A nanobody against 6-carboxy-5,6,7,8-tetrahydropterin synthase

A loop tyrosine is the most distinctive residue at this site on 6-carboxy-5,6,7,8-tetrahydropterin synthase from Polyangiales. Its ring offers a broad nonpolar face and its hydroxyl a hydrogen bond, and the starting nanobody approaches it with all three CDR loops. The structures described here and every verdict on binding come from computation, with no experimental measurement behind them.

Target sequence: MFSVGVSDHVMIAHSFADPTFGPAQKLHGATYGVEVEIRAPALNPHHVVMDIGALRTLLREVLNGLDYSCLDDHPAFPGRTSTTERVAEFVANELVKACASLPADARPVGKASMRVMLRESPVAFAAFEREM

Starting nanobody: QVQLQESGGGLVQAGGSLRLSCAASGNTFGIDAMGWYRQAPGKEREFVAGIKGERPRYADSVKGRFTISRDNAKNTVYLQMNSLKPEDTAVYYCAAMDELREEFYWGQGTQVTVSS

In silico complex, binder last:
């Protein structure tokens, strides 16, 4: 398996409804480190999994839809459901869609997968992985 | 710590224009982004427009009609609303993100009413 990865960051605000979240039930800010990895069994015609510059650009475009906003009011997270896992899933799904819009020779080859990791702090992260 | 004060709301006929202003005061040093949300009666609050640095972002429903801008020297964000429709009737809330403190602030809101 070959892999390529990029990283970025995103800053959001949110709150959670369920009492099990304790203090996080109040509106608060969070900054996530975002790491994306694509794995593929083969290389494309340009001998890469995917162009790193293209992947960085697509990731930033997806993150710009979240960055510096309140996710309680974002349609993807109805009912104040923007847990770190759900945000990771959203980023992965949007990024897979963006990659699918690339020309055929620029896409990852074969059964490729994507893992998105959102790092909450030096000691905590959540991730989502899916097939592309 | 940070207070947001909206102004410029009011009653306007359909097709008209309004300009909203929001001034931030207090400990504004860490504010990196400002924006506007709105809530119509009986509906959930929704994003309208935001700006970070010189990069604006708009909800699809207002693209081409609304323009967000920011005067960093005054810590003020503006929303120019043109070609207003009755569907734009809502309370408009200013918002700001304090990057240094990882906090998000709401204003108290200003009413915009667009009559047909």
């Amino acid at each position: 398996m070959f892999s390529v990865g990029v990283s970025d960051h995103v800053m959001i605000a949110h709150s959670f409804a369920d009492p099990t979240f304790g203090p996080a039930q109040k509106l608060h800010g969070a900054t996530y480190g975002v790491e994306v990895e694509i794995r593929a069994p083969a290389l494309n015609p340009h001998h890469v999994v995917m162009d790193i510059g293209a992947l960085r650009t697509l990731l930033r475009e997806v993150l710009n839809g979240l960055d510096y906003s309140c996710l309680d009011d974002h349609p993807a997270f109805p009912g104040r459901t923007s847990t770190t896992e759900r945000v990771a899933e959203f980023v992965a799904n949007e990024l897979v869609k963006a990659c699918a819009s690339l020309p055929a020779d620029a896409r990852p080859v074969g059964k490729a997968s994507m893992r998105v990791m959102l790092r909450e702090s030096p000691v905590a992260f959540a991730a989502f992985e899916r097939e592309m | 710590q940070v207070q947001l004060q909206e102004s410029g709301g009011g009653l306007v006929q359909a097709g008209g224009s309004l300009r909203l202003s929001c001034a931030a005061s207090g400990n504004t040093f860490g504010i990196d982004a400002m924006g506007w949300y709105r809530q119509a009666p009986g509906k959930e609050r929704e994003f309208v427009a935001g700006i970070k640095g010189e990069r604006p972002r708009y909800a699809d429903s207002v693209k081409g009609r609304f323009t967000i801008s920011r005067d960093n020297a005054k810590n003020t964000v503006y929303l120019q609303m043109n070609s207003l429709k009755p569907e734009d009737t809502a309370v408009y809330y200013c918002a700001a993100m304090d990057e240094l403190r990882e906090e998000f602030y709401w204003g108290q809101g200003t009413q915009v009413t667009v009559s047909s």

Numbering runs sequentially along each chain, without an antibody scheme. The tyrosine is target Y68, in a loop that also carries D67, S69, C70 and D73. The target's strands contribute M11, I12, A13, H28, G29 and T31, with L27 in an adjoining loop, and a helix supplies R60, N64 and G65. Each variant changes the binder and is compared with the parent, the best design up to that point.

(1) R55Y replaces a CDR2 arginine that only grazes target N64. Predicted binding is essentially unchanged, and the starting design remains the parent. The tyrosine finds no lasting partner on the target. The position appears to be peripheral, where exchanging a charge for an aromatic ring makes little difference.

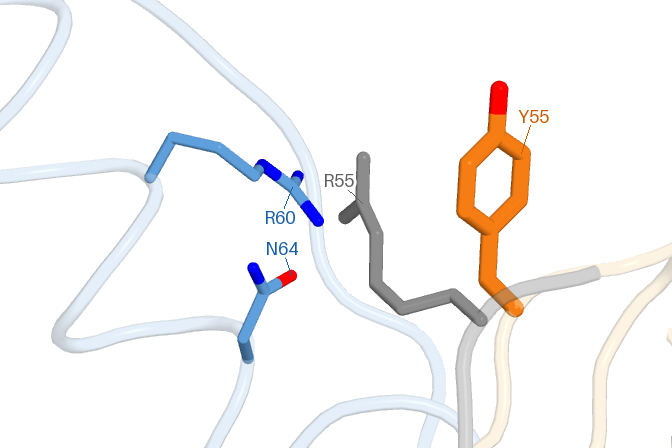
R55Y near target R60 and N64, with the old side chain in gray, the new one in orange and target residues in blue. Only one of the repeated predictions is pictured each time, with dashes for its possible hydrogen bonds; the text follows the consensus of the predictions, so the two can differ.

(2) R57M changes another CDR2 arginine, which hydrogen-bonds to the backbone of target N64 and rests against G65. The variant is a far poorer predicted binder and is dropped. No reliable bound arrangement emerges. Methionine is long and flexible but has neither a positive charge nor a side-chain hydrogen-bond donor, so it probably cannot replace arginine against this exposed backbone.

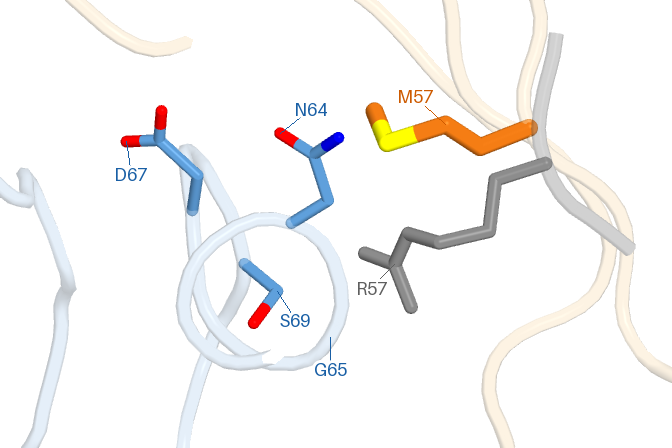
R57M with target N64, G65, D67 and S69.

(3) E102K reverses a charge in CDR3. The glutamate lies against target G29, shares a backbone-to-backbone hydrogen bond with it, and also hydrogen-bonds to target T31. Predicted binding is improved, and this variant becomes the parent. Lysine keeps the same contacts, so they do not explain the gain. One possibility is that a positive charge is more welcome near a site bearing the acidic D67 and D73.

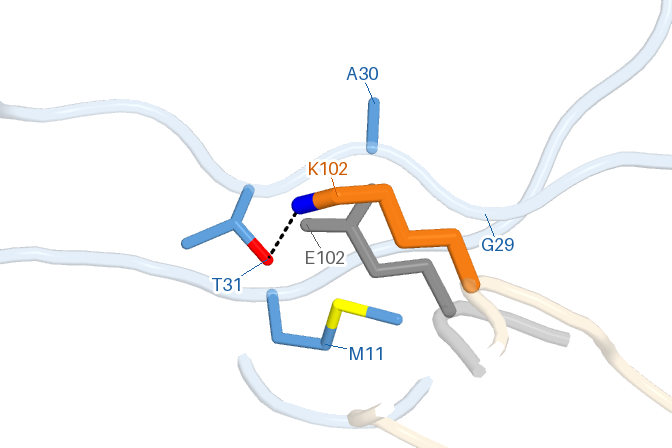
E102K with target M11, G29, A30 and T31.

(4) R57N puts a short, neutral amide in place of the arginine that hydrogen-bonds to the backbone of target N64. The change is expected to reduce affinity sharply, and the parent stands. Asparagine still bonds to that backbone, which suggests that the hydrogen bond alone is insufficient. Arginine's reach or positive charge may matter as well.

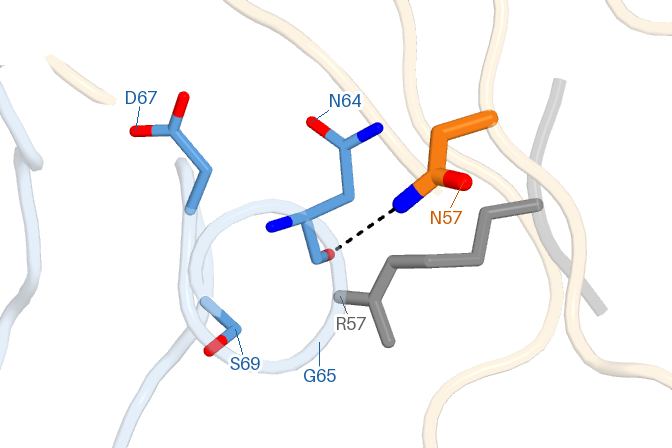
R57N beside target N64, G65, D67 and S69.

(5) M97L alters a CDR3 methionine that nestles among target M11, I12, A13 and Y68. By the score the variant is far inferior, and methionine stays. Leucine still meets M11 and Y68 but loses I12 and A13, while binder D32 picks up a contact with M11. Although the two side chains are similar in size and hydrophobicity, the branched leucine seems unable to follow the unbranched methionine along the strand.

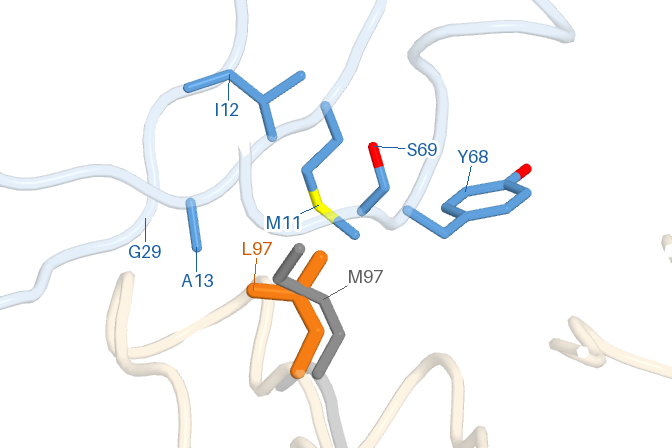
M97L among target M11, I12, A13, G29, Y68 and S69.

(6) E99Y exchanges a CDR3 glutamate, which leans on target M11 in this parent, for an aromatic residue. Predicted binding is greatly reduced, so the change is discarded. Tyrosine retains the M11 contact. Elsewhere, binder K52 gives up a hydrogen bond to target Y68 and forms a salt bridge with target D67. The bulkier ring or the missing carboxylate may disturb the fit around Y68, though the contacts do not settle the cause.

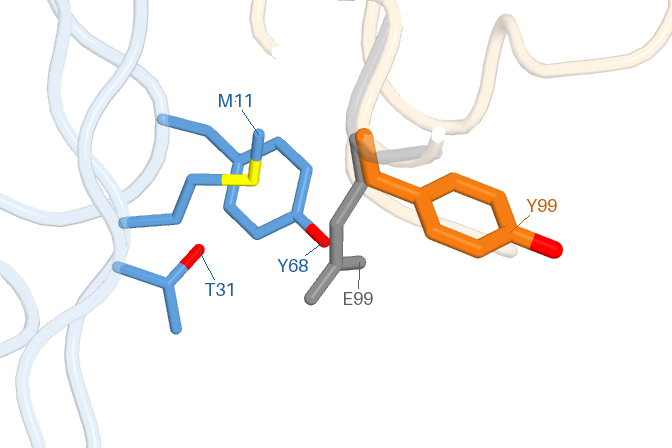
E99Y with target M11, T31 and Y68.

(7) A33P affects a CDR1 alanine that sits against target Y68. The result is a much poorer predicted binder, and alanine is kept. The modelling yields no dependable placement for the variant. Proline adds bulk, restricts the backbone and removes an amide hydrogen, any of which could upset a close approach to the tyrosine.

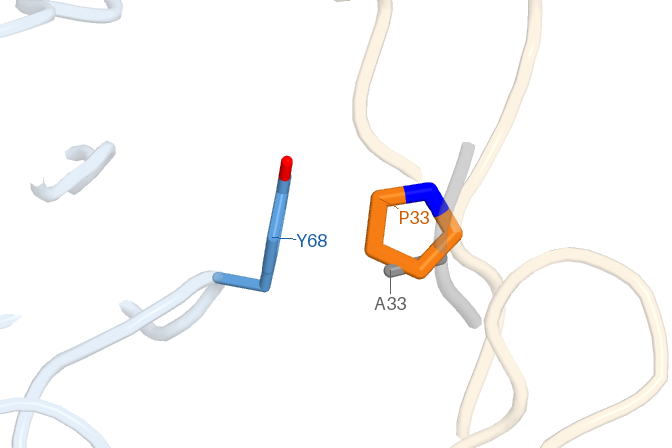
A33P next to target Y68.

(8) D32K reverses the charge of the neighbouring CDR1 aspartate, also in contact with target Y68. This variant is superior by the score and becomes the parent, carrying both D32K and E102K. The new lysine still lies against Y68. Binder K52 trades its hydrogen bond to Y68 for a salt bridge with target D67, although it also comes close to the like charge of target R60, and binder K102 gains contact with target M11. Removing an acid near the D67 loop may ease repulsion, and the small rearrangements may contribute too.

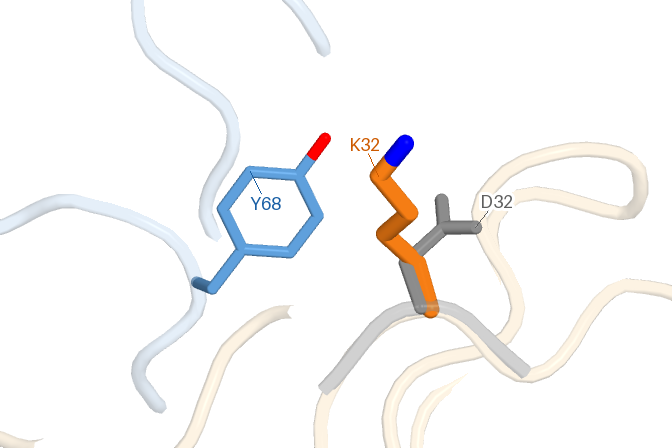
D32K next to target Y68.

(9) D98L makes a CDR3 position hydrophobic where the aspartate merely brushes target M11. Predicted binding is reduced, and the parent is retained. Leucine makes no more contact than aspartate did. It probably adds exposed nonpolar surface with nothing to bury it against.

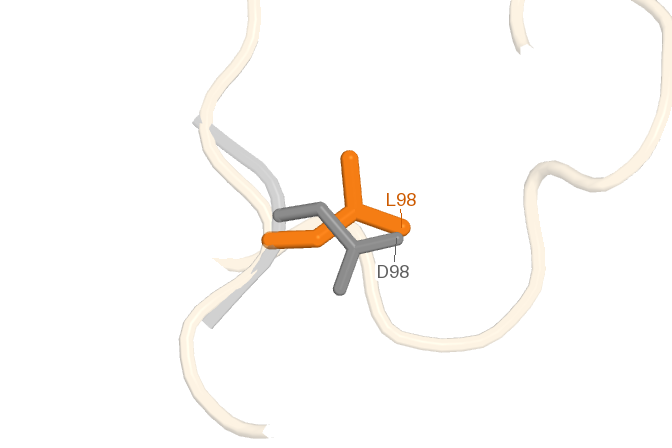
D98L, with no target residue near enough to be drawn.

(10) E99M removes a glutamate that, in the present parent, contacts target M11 and Y68 and hydrogen-bonds to the latter. A large loss of affinity is expected, and the change is not kept. Methionine touches both residues but loses the hydrogen bond. Binder K32 also leaves Y68 and binder K102 leaves M11, while binder R57 gains a hydrogen bond to the backbone of target D67. Together with E99Y, this suggests that nonpolar contact is no substitute for the carboxylate.

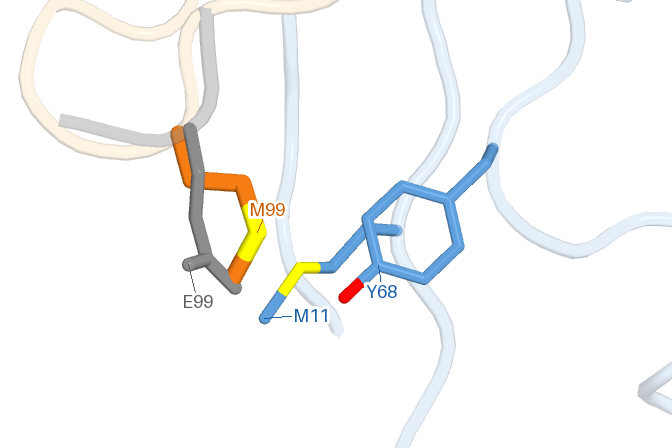
E99M with target M11 and Y68.

(11) A33T enlarges the alanine facing target Y68 by a methyl group and a hydroxyl. The variant proves far inferior by the score and is set aside. As with proline, no trustworthy complex is obtained. Both replacements are larger than alanine, so the simplest inference is that little room is available beside the tyrosine.

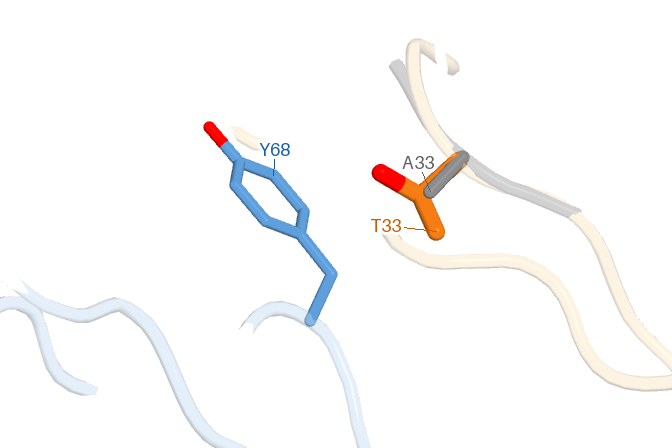
A33T and target Y68, with the variant superimposed on the earlier design's pose.

(12) R57H substitutes an imidazole ring for the arginine bonded to the backbone of target N64. It is a poorer predicted binder, and arginine remains. Histidine rests against N64 without the hydrogen bond. The penalty is milder than those of methionine and asparagine in earlier parents, perhaps because a flat, polar ring partly imitates the guanidinium group.

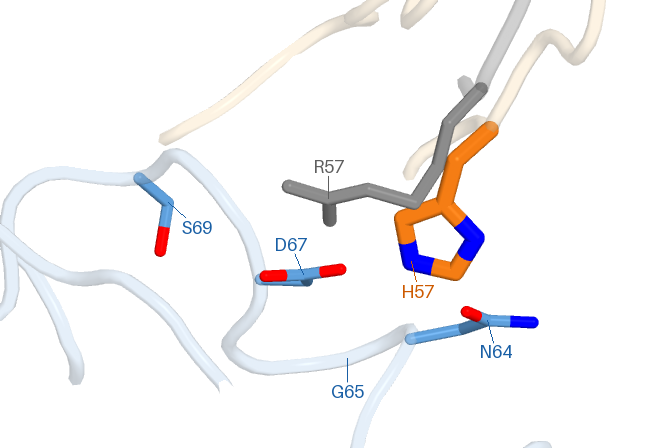
R57H with target N64, G65, D67 and S69.

(13) K52F changes the CDR2 lysine that forms a salt bridge with target D67, lies against Y68 and sits near the positive R60. Predicted binding is strongly reduced, leaving the parent in place. Phenylalanine keeps the Y68 contact and removes the unfavourable charge pairing with R60, but it forfeits the salt bridge. Pairing with D67 appears to be worth more than relief from that repulsion.

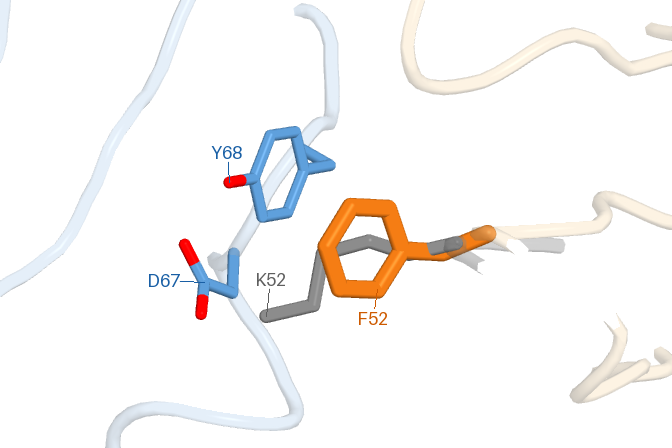
K52F with target D67 and Y68.

(14) D98I introduces a β-branched side chain at the aspartate that skims target M11. The change is expected to reduce affinity and is not carried forward. Isoleucine hardly reaches M11 either, and contacts are lost between binder K102 and target M11 and between binder W106 and target D73. Aspartate may help to set the shape of CDR3, so that its replacement is felt further along the chain.

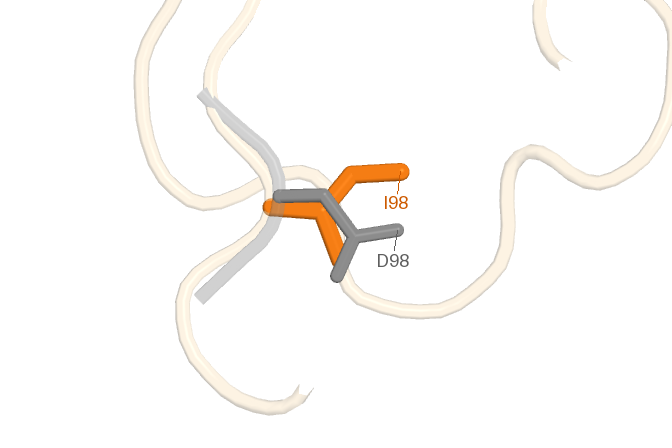
D98I, with no target residue within drawing range.

(15) M97V shortens the methionine that spans target M11, I12, A13 and Y68. This is a far poorer predicted binder, and the parent is unchanged. No convincing binding geometry is found. Valine is shorter than leucine and branches closer to the backbone, so the result supports the inference that this position needs length and flexibility as well as hydrophobicity.

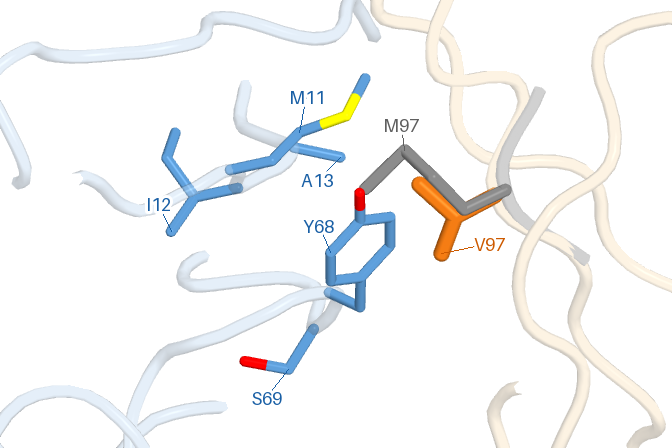
M97V, overlaid on the earlier design's pose, with target M11, I12, A13, Y68 and S69.

(16) R57L places a branched hydrocarbon where arginine hydrogen-bonds to the backbone of target N64. The variant is markedly inferior by the score and is dropped. Leucine makes only glancing contact with N64. All the replacements at this position lack arginine's full reach and dependable positive charge, and that combination is probably what suits the site.

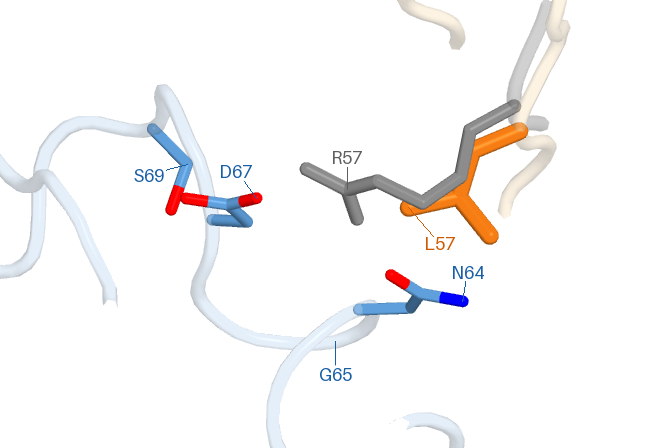
R57L near target N64, G65, D67 and S69.

(17) D98Y offers a large aromatic ring in place of the aspartate at the fringe of target M11. Predicted binding is reduced, and aspartate is retained. Tyrosine only grazes target M11 and Y68. Binder Y37 gains packing against target C70, but binder E99 loses M11 and binder W106 loses target D73. Like leucine and isoleucine, the ring seems to bring bulk without finding a surface to cover.

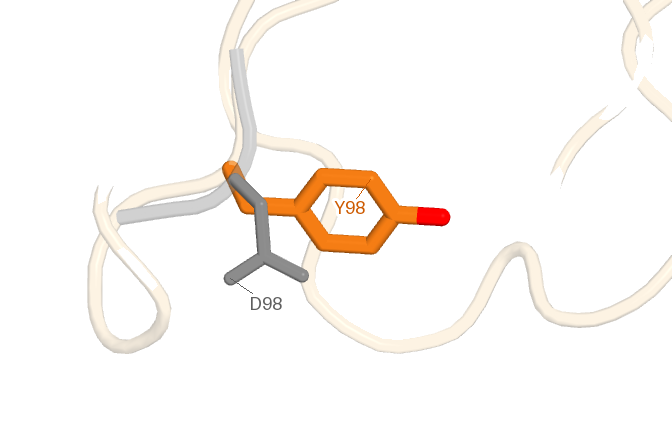
D98Y, with no target residue close enough to appear.

(18) F104I replaces the CDR3 phenylalanine that covers target A13, L27, S69 and C70. The change is expected to reduce affinity greatly and is not adopted. The variant cannot be placed on the target with confidence. A broad, flat ring probably bridges the strand and the neighbouring loops in a way that the smaller, branched isoleucine cannot.

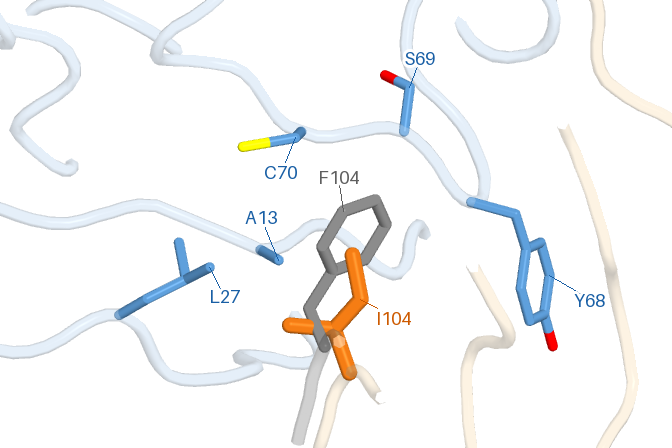
F104I with target A13, L27, Y68, S69 and C70.

The best design overall is variant 8, which differs from the start by D32K+E102K. It is a far better predicted binder than the starting nanobody, although confidence in its modelled interface is only moderate.

Final nanobody: QVQLQESGGGLVQAGGSLRLSCAASGNTFGIKAMGWYRQAPGKEREFVAGIKGERPRYADSVKGRFTISRDNAKNTVYLQMNSLKPEDTAVYYCAAMDELRKEFYWGQGTQVTVSS

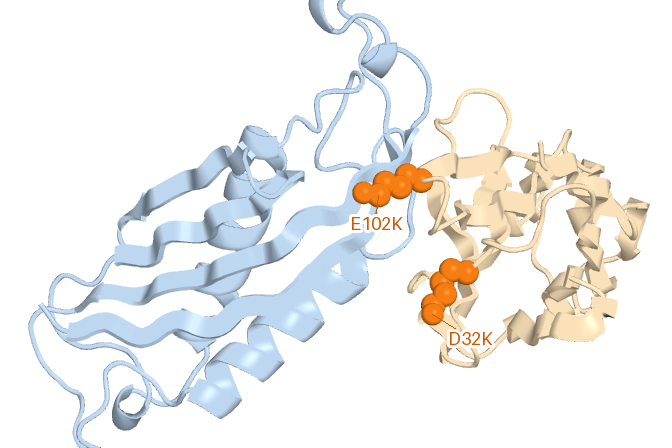
The whole final complex, with the target in pale blue, the binder in pale orange and the side chains that differ from the start as orange spheres.

For this target, the predictions favor a close fit around Y68 and the adjacent nonpolar surface. On the binder, that means a small alanine at 33, a flexible methionine at 97 reaching target M11, I12 and A13, and an aromatic phenylalanine at 104 over target A13, L27, S69 and C70. Glutamate is preferred at 99, where it can hydrogen-bond to Y68.

Around this core they favor positive side chains: lysine at 52 to pair with target D67, arginine at 57 to reach the backbone of target N64, and lysine in place of the acids at 32 and 102. Binder framework residues Y37, R45 and W106 meet target C70 and D73, including a salt bridge from R45 to D73, but no variant tests their contribution.

The changes to avoid, by these predictions, are added bulk at 33, branched aliphatic residues at 97 or 104, loss of the charged side chains at 52, 57 or 99, and large hydrophobic residues at 98. Position 55 tolerates tyrosine without benefit. Even where the target surface is nonpolar, the predictions favor a side chain of the matching shape over one that is merely hydrophobic.